# A minibinder against MraZ

The binder covers a largely helical surface of the transcriptional regulator MraZ from Eubacteriaceae. Phenylalanines, leucines and methionines make up the nonpolar part of this surface, with aspartates and a few basic residues among them.

Target sequence: MADYVLGEYSYAVDNKGRVIIPPKFRDFLGESFIITKGLDGCLFVFPKNEWQLFEKKLMELPLADRDARMFTRFFFAGAAECTLDKQGRVMLPAVLRQFADLQKTAVVVGVTNRIEIWDEAKWQSCTDIDATDFADRMAALGI

Starting binder, 77 residues: SLSAAAASTPERIRVMWMMLQLTDVIKELQRRAAESDDPDEIAEAREKIQQAIDYAEELLDKYGMSDMFPVFPRMTQ

Modelled complex:
Amino acid sequence: MADYVLGEYSYAVDNKGRVIIPPKFRDFLGESFIITKGLDGCLFVFPKNEWQLFEKKLMELPLADRDARMFTRFFFAGAAECTLDKQGRVMLPAVLRQFADLQKTAVVVGVTNRIEIWDEAKWQSCTDIDATDFADRMAALGI
Amino acid sequence: SLSAAAASTPERIRVMWMMLQLTDVIKELQRRAAESDDPDEIAEAREKIQQAIDYAEELLDKYGMSDMFPVFPRMTQ
């Protein structure tokens, strides 16, 4: 079974706000899955098991801290449980389509333990120097 | 103050995401140190834990989020 996802795929966003999920990613997602707001204006898509791990981390943050509340609210308030139709499409809630500024084409990206959905133009223009430095520092911390 | 060091909401969300990732790394290193009986492995894990903490504080300071300094250790519990 697929325990992780890799690669990127481009699909049109149809007139009902549906996006195809690549066949390679469908076993990873399972019957139902969670879509929420992601970093940098993308959408995060989690299978239920990965969402439960992330949800636990969010619920353990101290509510007295304003940044912890803001972070938790960012992900929980926009979260929606979704399913695939028979053609392997997911209907994206309007709030999430607006958040991601999805236009004609979406890029669906496998990022090991989650999927990201991006507007194509935003995906092509995305730059994050701190994310690059972060990846290097995380690699140095290793195993 | 109204300095340029004030982070925007998207930046604060990204920094919080980074803190969660660093928390995961620290928890794994803590587990390795607790389960090991090799002094060299324990010392290496402790050194990397300190490096992760230092980096987390560096990020929090860079983005004007030092109110998180006492919060971050609780996230690693």
């Amino acid at each position: 079974m697929a325990d992780y996802v890799l690669g990127e795929y481009s699909y049109a966003v149809d007139n009902k706000g549906r996006v195809i999920i690549p066949p390679k990613f469908r076993d990873f997602l399972g019957e139902s899955f969670i879509i929420t707001k992601g970093l940098d204006g993308c959408l995060f898509v989690f299978p239920k098991n990965e969402w439960q791990l992330f949800e636990k981390k969010l619920m353990e943050l101290p509510l007295a801290d304003r940044d912890a509340r803001m972070f938790t609210r960012f992900f929980f308030a926009g979260a929606a449980e979704c399913t695939l139709d028979k053609q392997g499409r997911v209907m994206l809630p309007a709030v999430l389509r607006q958040f991601a500024d999805l236009q004609k084409t979406a890029v669906v990206v496998g990022v090991t333990n989650r999927i990201e959905i991006w507007d194509e133009a935003k995906w092509q223009s995305c730059t994050d120097i701190d994310a690059t430095d972060f990846a290097d520092r995380m690699a140095a911390l290793g195993i | 103050s109204l300095s340029a060091a004030a982070a925007s909401t998207p930046e604060r969300i990204r920094v919080m995401w980074m803190m969660l990732q660093l928390t995961d790394v620290i928890k794994e290193l803590q587990r390795r140190a607790a389960e090991s009986d090799d002094p060299d492995e324990i010392a290496e894990a402790r050194e990397k834990i300190q490096q992760a903490i230092d980096y987390a504080e560096e990020l929090l300071d860079k983005y004007g989020m030092s109110d998180m300094f006492p919060v971050f250790p609780r996230m690693t519990q």

All structures and binding outcomes here come from computed models of the complex, not from measurement. Each mutant is built on the best design so far, the incumbent, and compared with it. Swaps are always in the binder.

## Helix 1 and the surface around target Phe71

The first mutant takes methionine 16 to phenylalanine. Met16, in helix 1, rests against target Asp67, Ala68 and Phe71. The predicted outcome is a less stable complex. The ring keeps those partners and reaches target Leu61, but binder Met18 and Met65 lose contacts, and the binder's own Asp67 comes near target Asp67. A rigid ring may disturb the local fit and bring like charges together.

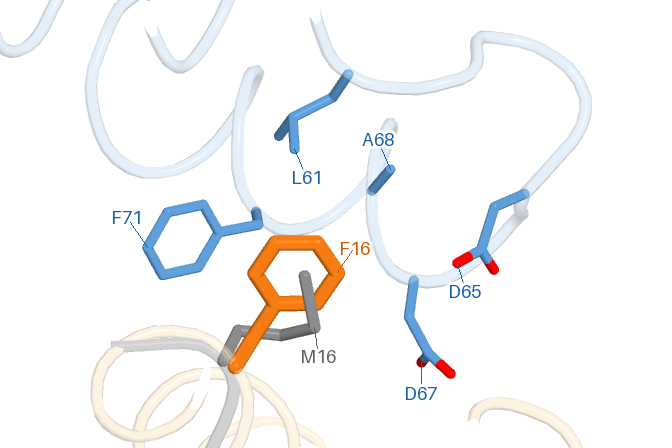
Methionine 16 to phenylalanine, with the old side chain in gray, the new one in orange, and target Leu61, Asp65, Asp67, Ala68 and Phe71 in blue. Throughout, dashed lines are the polar contacts of just the one model drawn; a bond that most other predictions lack is treated as absent in the text.

The next mutant combines arginine 14 to lysine, leucine 20 to phenylalanine, leucine 29 to phenylalanine and glutamine 51 to lysine. Arg14 forms salt bridges with target Asp40 and Asp128, Leu20 touches target Phe71, Leu29 meets target Ile143, and Gln51 in helix 2 grazes target Leu141. The variant behaves in the model as a compromised binder. Lys14 and Phe29 keep the old contacts, Lys51 settles on target Leu141, and Phe20 adds target Phe54, Lys57, Leu58 and Leu61. However, binder Met16 loses target Ala68, and binder Ala52 loses target Leu141. The larger side chains may displace their neighbors, though no single swap can be blamed.

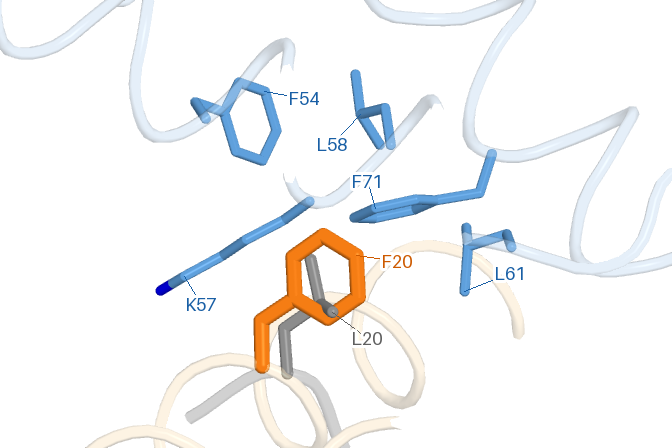
Leucine 20 to phenylalanine, with target Phe54, Lys57, Leu58, Leu61 and Phe71.

## The flanking contacts of helices 3 and 2

In helix 3, the swap is methionine 68 to lysine. Met68 only brushes target Asp65 and Asp67. Against the incumbent, predicted binding is stronger. Lys68 lies along both aspartates and forms salt bridges with them, while binder Phe72 gains target Leu61. Matching this acidic patch with a positive charge probably outweighs the losses elsewhere, including the hydrogen bond from binder Tyr55 to target Asp133. Lys68 is carried forward.

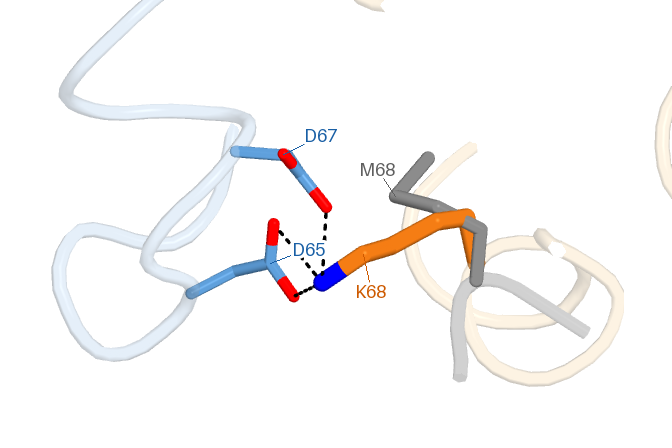
Methionine 68 to lysine, with target Asp65 and Asp67.

In helix 2, tyrosine 55 to phenylalanine removes the hydroxyl from a ring that lies against target Phe134 and Arg137. Binding-wise, the variant is predicted to be essentially unchanged, and the incumbent stays. Phe55 holds the same partners, though binder Arg32 loses its packing against target Ile143. The hydroxyl seems dispensable, perhaps because its hydrogen bond is already absent in the incumbent.

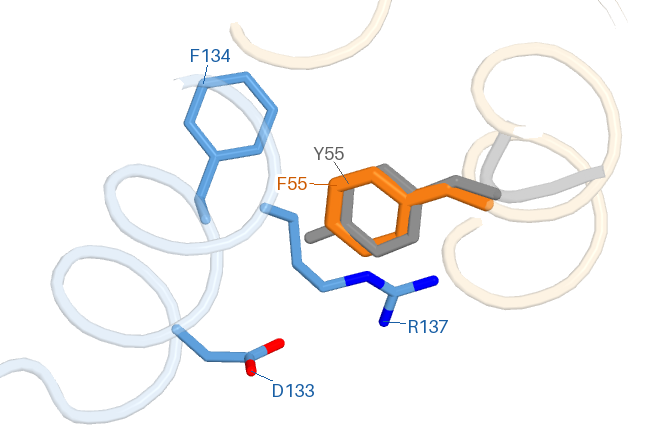
Tyrosine 55 to phenylalanine, with target Asp133, Phe134 and Arg137.

## Along helix 1 and its neighbors

This mutant carries isoleucine 13 to valine, methionine 16 to leucine, arginine 32 to glutamine and glutamate 58 to valine. Ile13 sits on target Met70, Phe71 and Phe74, and Met16 on target Asp67, Ala68 and Phe71. Arg32 hydrogen-bonds to the backbone of target Ile143, and Glu58 pairs with target Arg137. The computed outcome is a destabilized complex. Val13 adds target Phe75, but Leu16 loses target Ala68, and neither Gln32 nor Val58 holds a lasting contact. The missing polar links are a plausible cost, inseparable here from the packing changes.

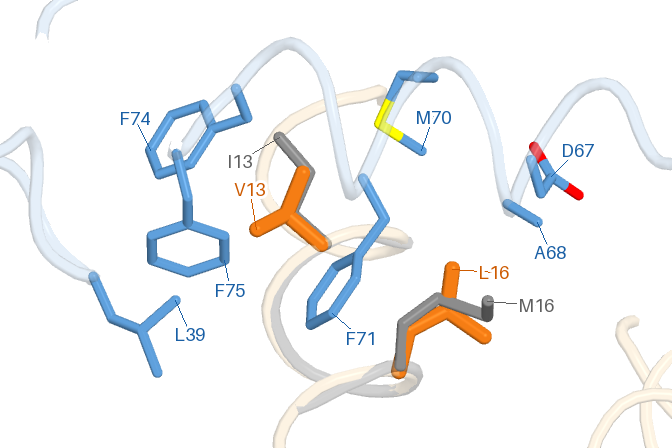
Isoleucine 13 to valine and methionine 16 to leucine, with target residues including Asp67, Ala68, Met70, Phe71, Phe74 and Phe75.

Next come arginine 14 to histidine, leucine 20 to tyrosine, arginine 32 to isoleucine and alanine 52 to glutamate. Arg14 bridges to target Asp40 and Asp128, Leu20 touches target Lys57 and Phe71, Arg32 holds target Ile143, and Ala52 meets target Leu141. This variant is modelled as a severely compromised binder. His14 trades the salt bridges for contact with target Leu39, Tyr20 adds target Phe54, and Ile32 and Glu52 disengage. The binder shifts, and its Met18, Gln21 and Leu22 leave target Phe134. Losing a charged anchor while placing a carboxylate beside a leucine may be what unseats it.

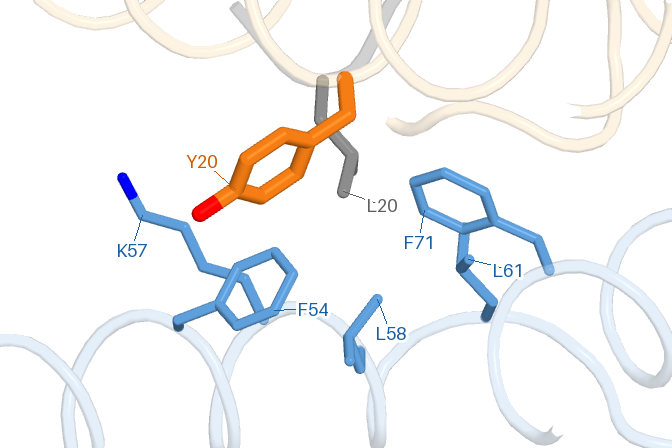
Leucine 20 to tyrosine, with target Phe54, Lys57, Leu58, Leu61 and Phe71.

Methionine 18 to arginine alters a helix 1 residue that leans on target Phe134. Against the incumbent, predicted binding is about equivalent, and Met18 stays. Arg18 retains that contact, touches target Asp130 and forms a salt bridge with target Asp128. The cost of stripping water from these charges may cancel the benefit of pairing them.

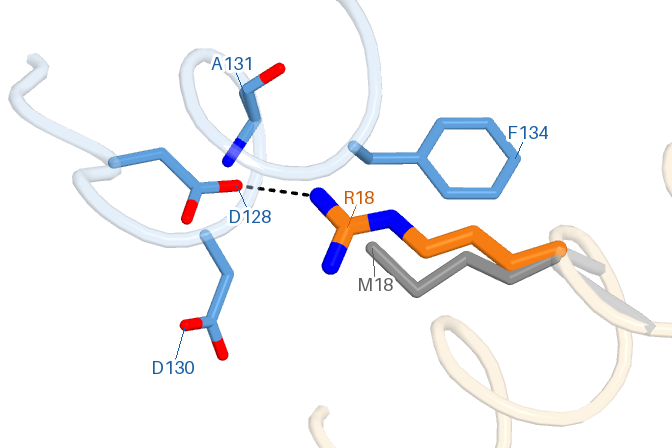
Methionine 18 to arginine, with target Asp128, Asp130, Ala131 and Phe134.

The following mutant joins threonine 9 to proline and leucine 22 to isoleucine in helix 1 with proline 70 to alanine and valine 71 to isoleucine in helix 3. Thr9 touches target Met70, Leu22 meets target Phe134 and Met138, and Val71 meets target Pro62 and Asp65. Pro70 has no consistent partner. Binding-wise, the variant is predicted to be improved, and all four swaps enter the incumbent. Ile22 and Ile71 keep the same partners, Pro9 only skims target Met70, and Ala70 stays unengaged. The contacts do not explain the gain, which might reflect subtler changes in fit or backbone shape.

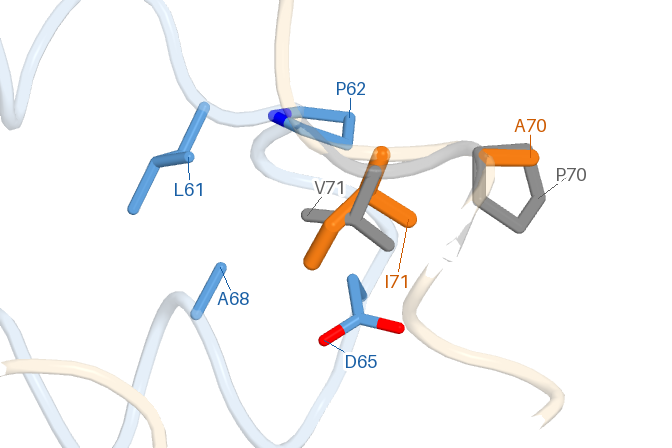
Valine 71 to isoleucine and proline 70 to alanine, with target Leu61, Pro62, Asp65 and Ala68.

## Side chains facing target Phe71 and Phe134

Methionine 16 to phenylalanine is now made on the new incumbent, where Met16 still touches target Asp67, Ala68 and Phe71. The predicted outcome is destabilization of the complex. Phe16 again reaches target Leu61, while binder Leu20 loses target Lys57. No like-charge approach appears this time, so poor accommodation of the ring is the likelier common cause.

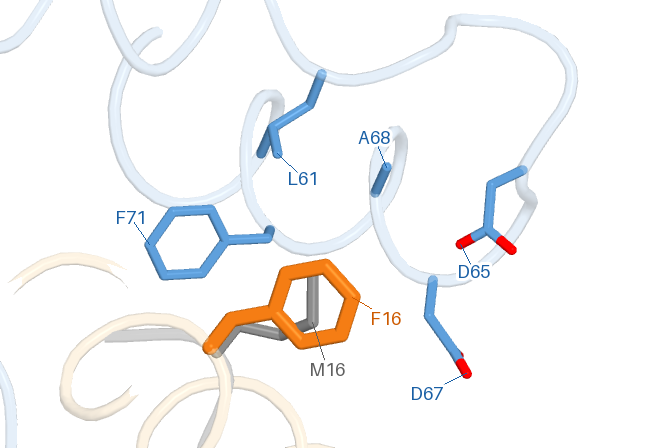
Methionine 16 to phenylalanine, with target Leu61, Asp65, Asp67, Ala68 and Phe71.

Tyrosine 55 to phenylalanine also recurs, with Tyr55 lying against target Phe134 and Arg137. In the model, the variant behaves as a binder roughly equivalent to the incumbent, which stays. Phe55 adds target Met138, while binder Asp24 loses packing against target Lys57. The ring, common to both residues, appears to do the work.

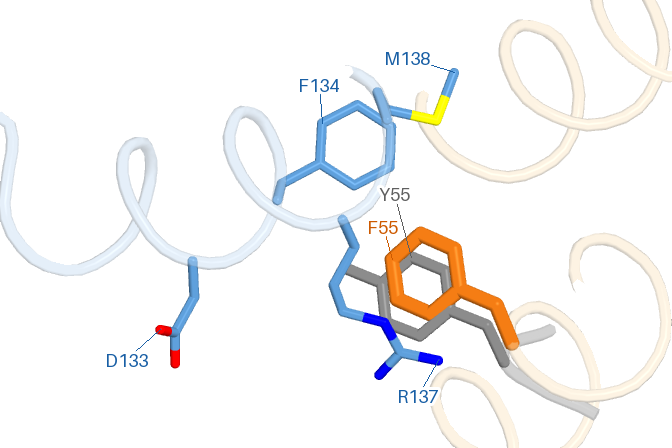
Tyrosine 55 to phenylalanine, with target Asp133, Phe134, Arg137 and Met138.

Methionine 18 to arginine is repeated on this background, where Met18 touches target Phe134. Relative to the incumbent, computed binding is about equal, and the swap is not kept. Arg18 again adds a salt bridge to target Asp128 and contact with target Asp130. Binder Arg14 already pairs with target Asp128, which may leave little to gain.

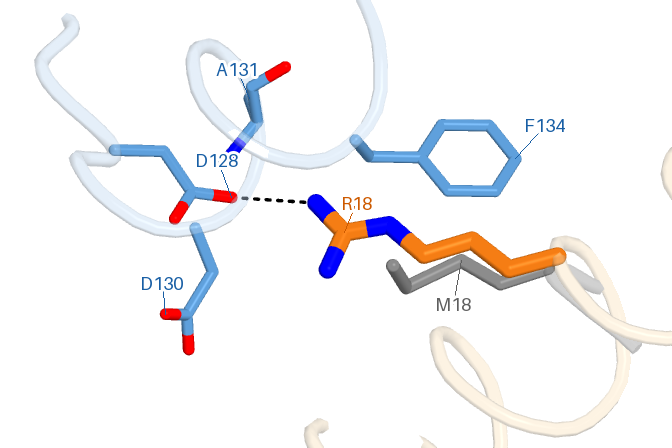
Methionine 18 to arginine, beside target Asp128, Asp130, Ala131 and Phe134.

Another mutant brings together leucine 20 to phenylalanine, glutamine 21 to glutamate, leucine 60 to methionine and lysine 68 to leucine. Leu20 touches target Lys57 and Phe71, Gln21 meets target Phe134, Leu60 has no regular target partner, and Lys68 pairs with target Asp65 and Asp67. Binding-wise, the variant is predicted to be greatly impaired. Phe20 adds target Leu61, Glu21 keeps its partner and Met60 remains unengaged, while Leu68 merely grazes target Asp65. The lost salt bridges are a likely cause, although the ring at 20 and the new charge at 21 may contribute.

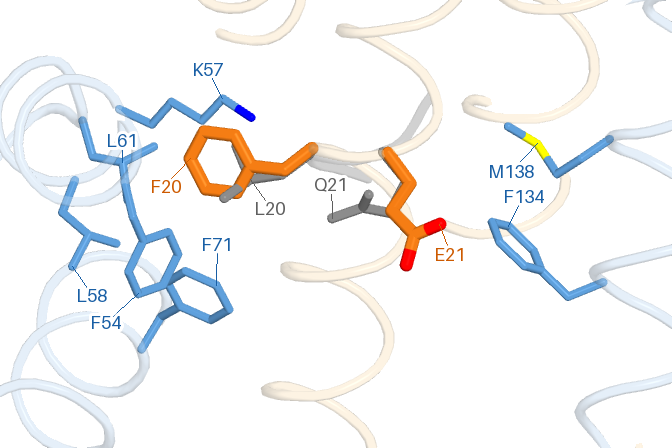
Leucine 20 to phenylalanine and glutamine 21 to glutamate, with target residues including Lys57, Leu61, Phe71 and Phe134.

Methionine 16 to histidine changes the side chain that lies on target Asp67, Ala68 and Phe71. The modelled outcome is a much less stable complex. His16 loses target Ala68, and binder Leu20 loses target Lys57. Taken with the phenylalanine and leucine mutants, this suggests a site suited to a flexible, unbranched, nonpolar chain, whereas histidine is both rigid and polar.

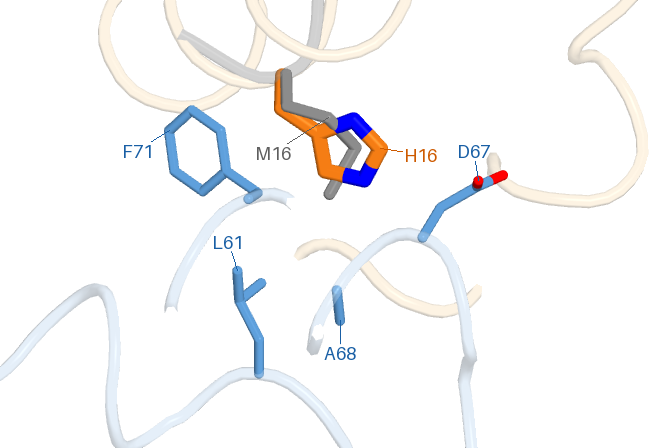
Methionine 16 to histidine, with target Leu61, Asp67, Ala68 and Phe71.

The next set is isoleucine 13 to tyrosine, aspartate 24 to glutamate, glutamine 51 to arginine and lysine 68 to tyrosine. Ile13 sits on target Met70, Phe71 and Phe74, Asp24 pairs with target Lys57, Gln51 skims target Leu141, and Lys68 bridges to target Asp65 and Asp67. The variant is predicted to behave as a badly compromised binder. Tyr13 keeps its partners and hydrogen-bonds to the backbone of target Met70, while Arg51 makes only glancing contact. Glu24 and Tyr68 still touch the target but form no salt bridges. Those losses probably matter, and a new pairing of binder Lys27 with target Glu60 does not rescue the mutant.

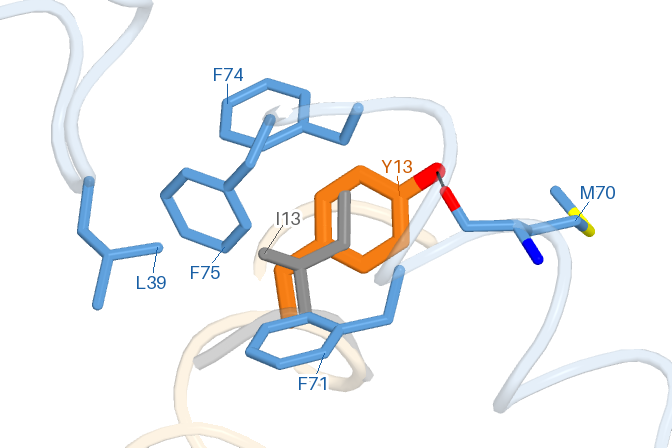
Isoleucine 13 to tyrosine, with target Leu39, Met70, Phe71, Phe74 and Phe75.

## The target's C-terminal helix and its Asp65 loop

Valine 25 to alanine shortens a helix 1 side chain that touches target Met138, Leu141 and Ile143. Against the incumbent, expected binding is about the same, and Val25 stays. Ala25 keeps only target Ile143, while binder Arg32 gains a hydrogen bond to the backbone of target Gly142. That bond may offset the lost packing, or this position may simply contribute little.

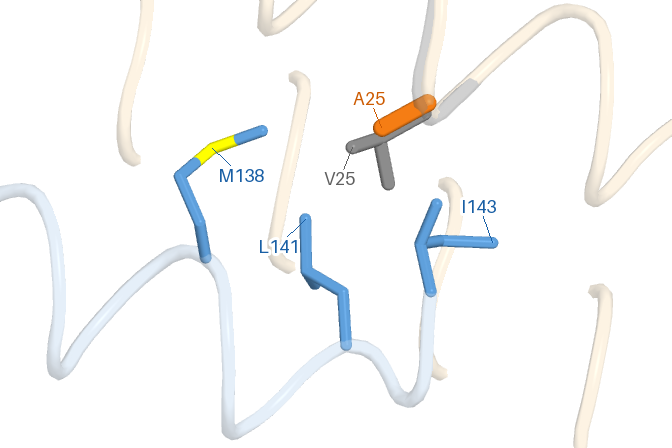
Valine 25 to alanine, with target Met138, Leu141 and Ile143.

Proline 9 to threonine, isoleucine 22 to leucine, lysine 68 to methionine and isoleucine 71 to valine each restore a starting residue. Pro9 skims target Met70, Ile22 meets target Phe134 and Met138, Lys68 pairs with target Asp65 and Asp67, and Ile71 touches target Pro62 and Asp65. Binding-wise, the variant is computed to be impaired. Thr9 and Leu22 make the same contacts as before, but Met68 forms no salt bridges and Val71 loses target Asp65. A looser hold by helix 3 is the likely reason, consistent with the earlier single swap at 68.

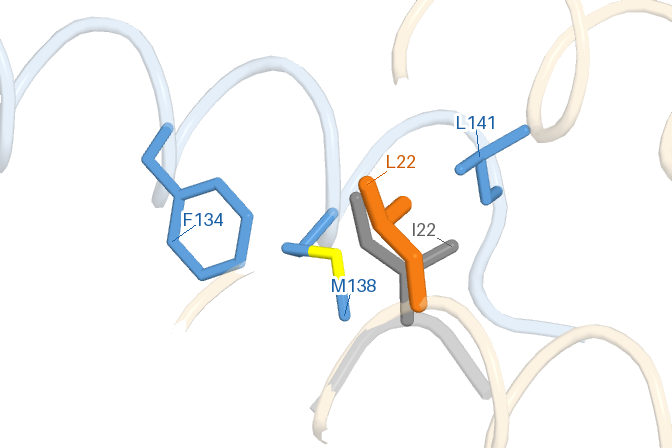
Isoleucine 22 to leucine, with target Phe134, Met138 and Leu141.

## The whole interface

The best design carries threonine 9 to proline, leucine 22 to isoleucine, methionine 68 to lysine, proline 70 to alanine and valine 71 to isoleucine. It is predicted to bind better than the start, and its interface is modelled with confidence.

Final binder: SLSAAAASPPERIRVMWMMLQITDVIKELQRRAAESDDPDEIAEAREKIQQAIDYAEELLDKYGMSDKFAIFPRMTQ

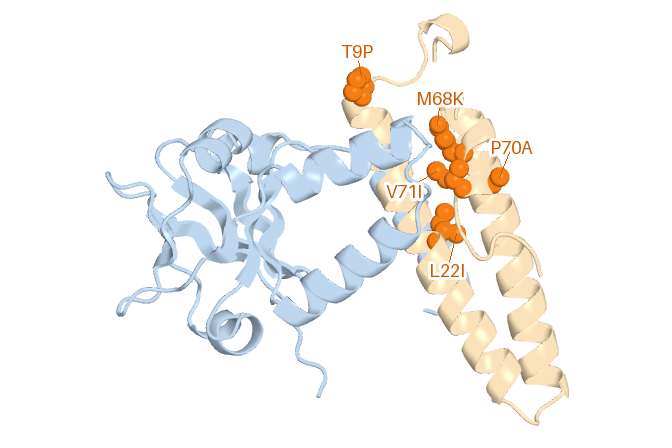
The final complex, with the target in pale blue, the binder in pale orange and the side chains that differ from the start as orange spheres.

The predictions favor a nonpolar face on helix 1. Binder Ile13, Met16, Trp17 and Leu20 gather around target Phe71, with Trp17, never swapped, also reaching target Phe44, Phe54 and Phe75. Binder Met18, Ile22 and the helix 2 residue Tyr55 cover target Phe134. This second region is tolerant: arginine at 18, alanine at 25 or phenylalanine at 55 makes little predicted difference.

Around that face, the predictions favor complementary charges. The clearest case is lysine at binder position 68, facing target Asp65 and Asp67. Binder Arg14, Asp24 and Glu58 also form salt bridges that appear worth keeping, although the evidence comes only from combined swaps, as it does for Pro9, Ile22, Ala70 and Ile71.

The models disfavor phenylalanine or histidine in place of binder Met16. Every mutant that removes Lys68 or puts an aromatic ring at binder position 20 also fares worse, though always alongside other swaps. Extra contacts alone are a poor guide on this surface, where the predictions favor aliphatic side chains at 16 and 20 with the surrounding charge pairs left intact.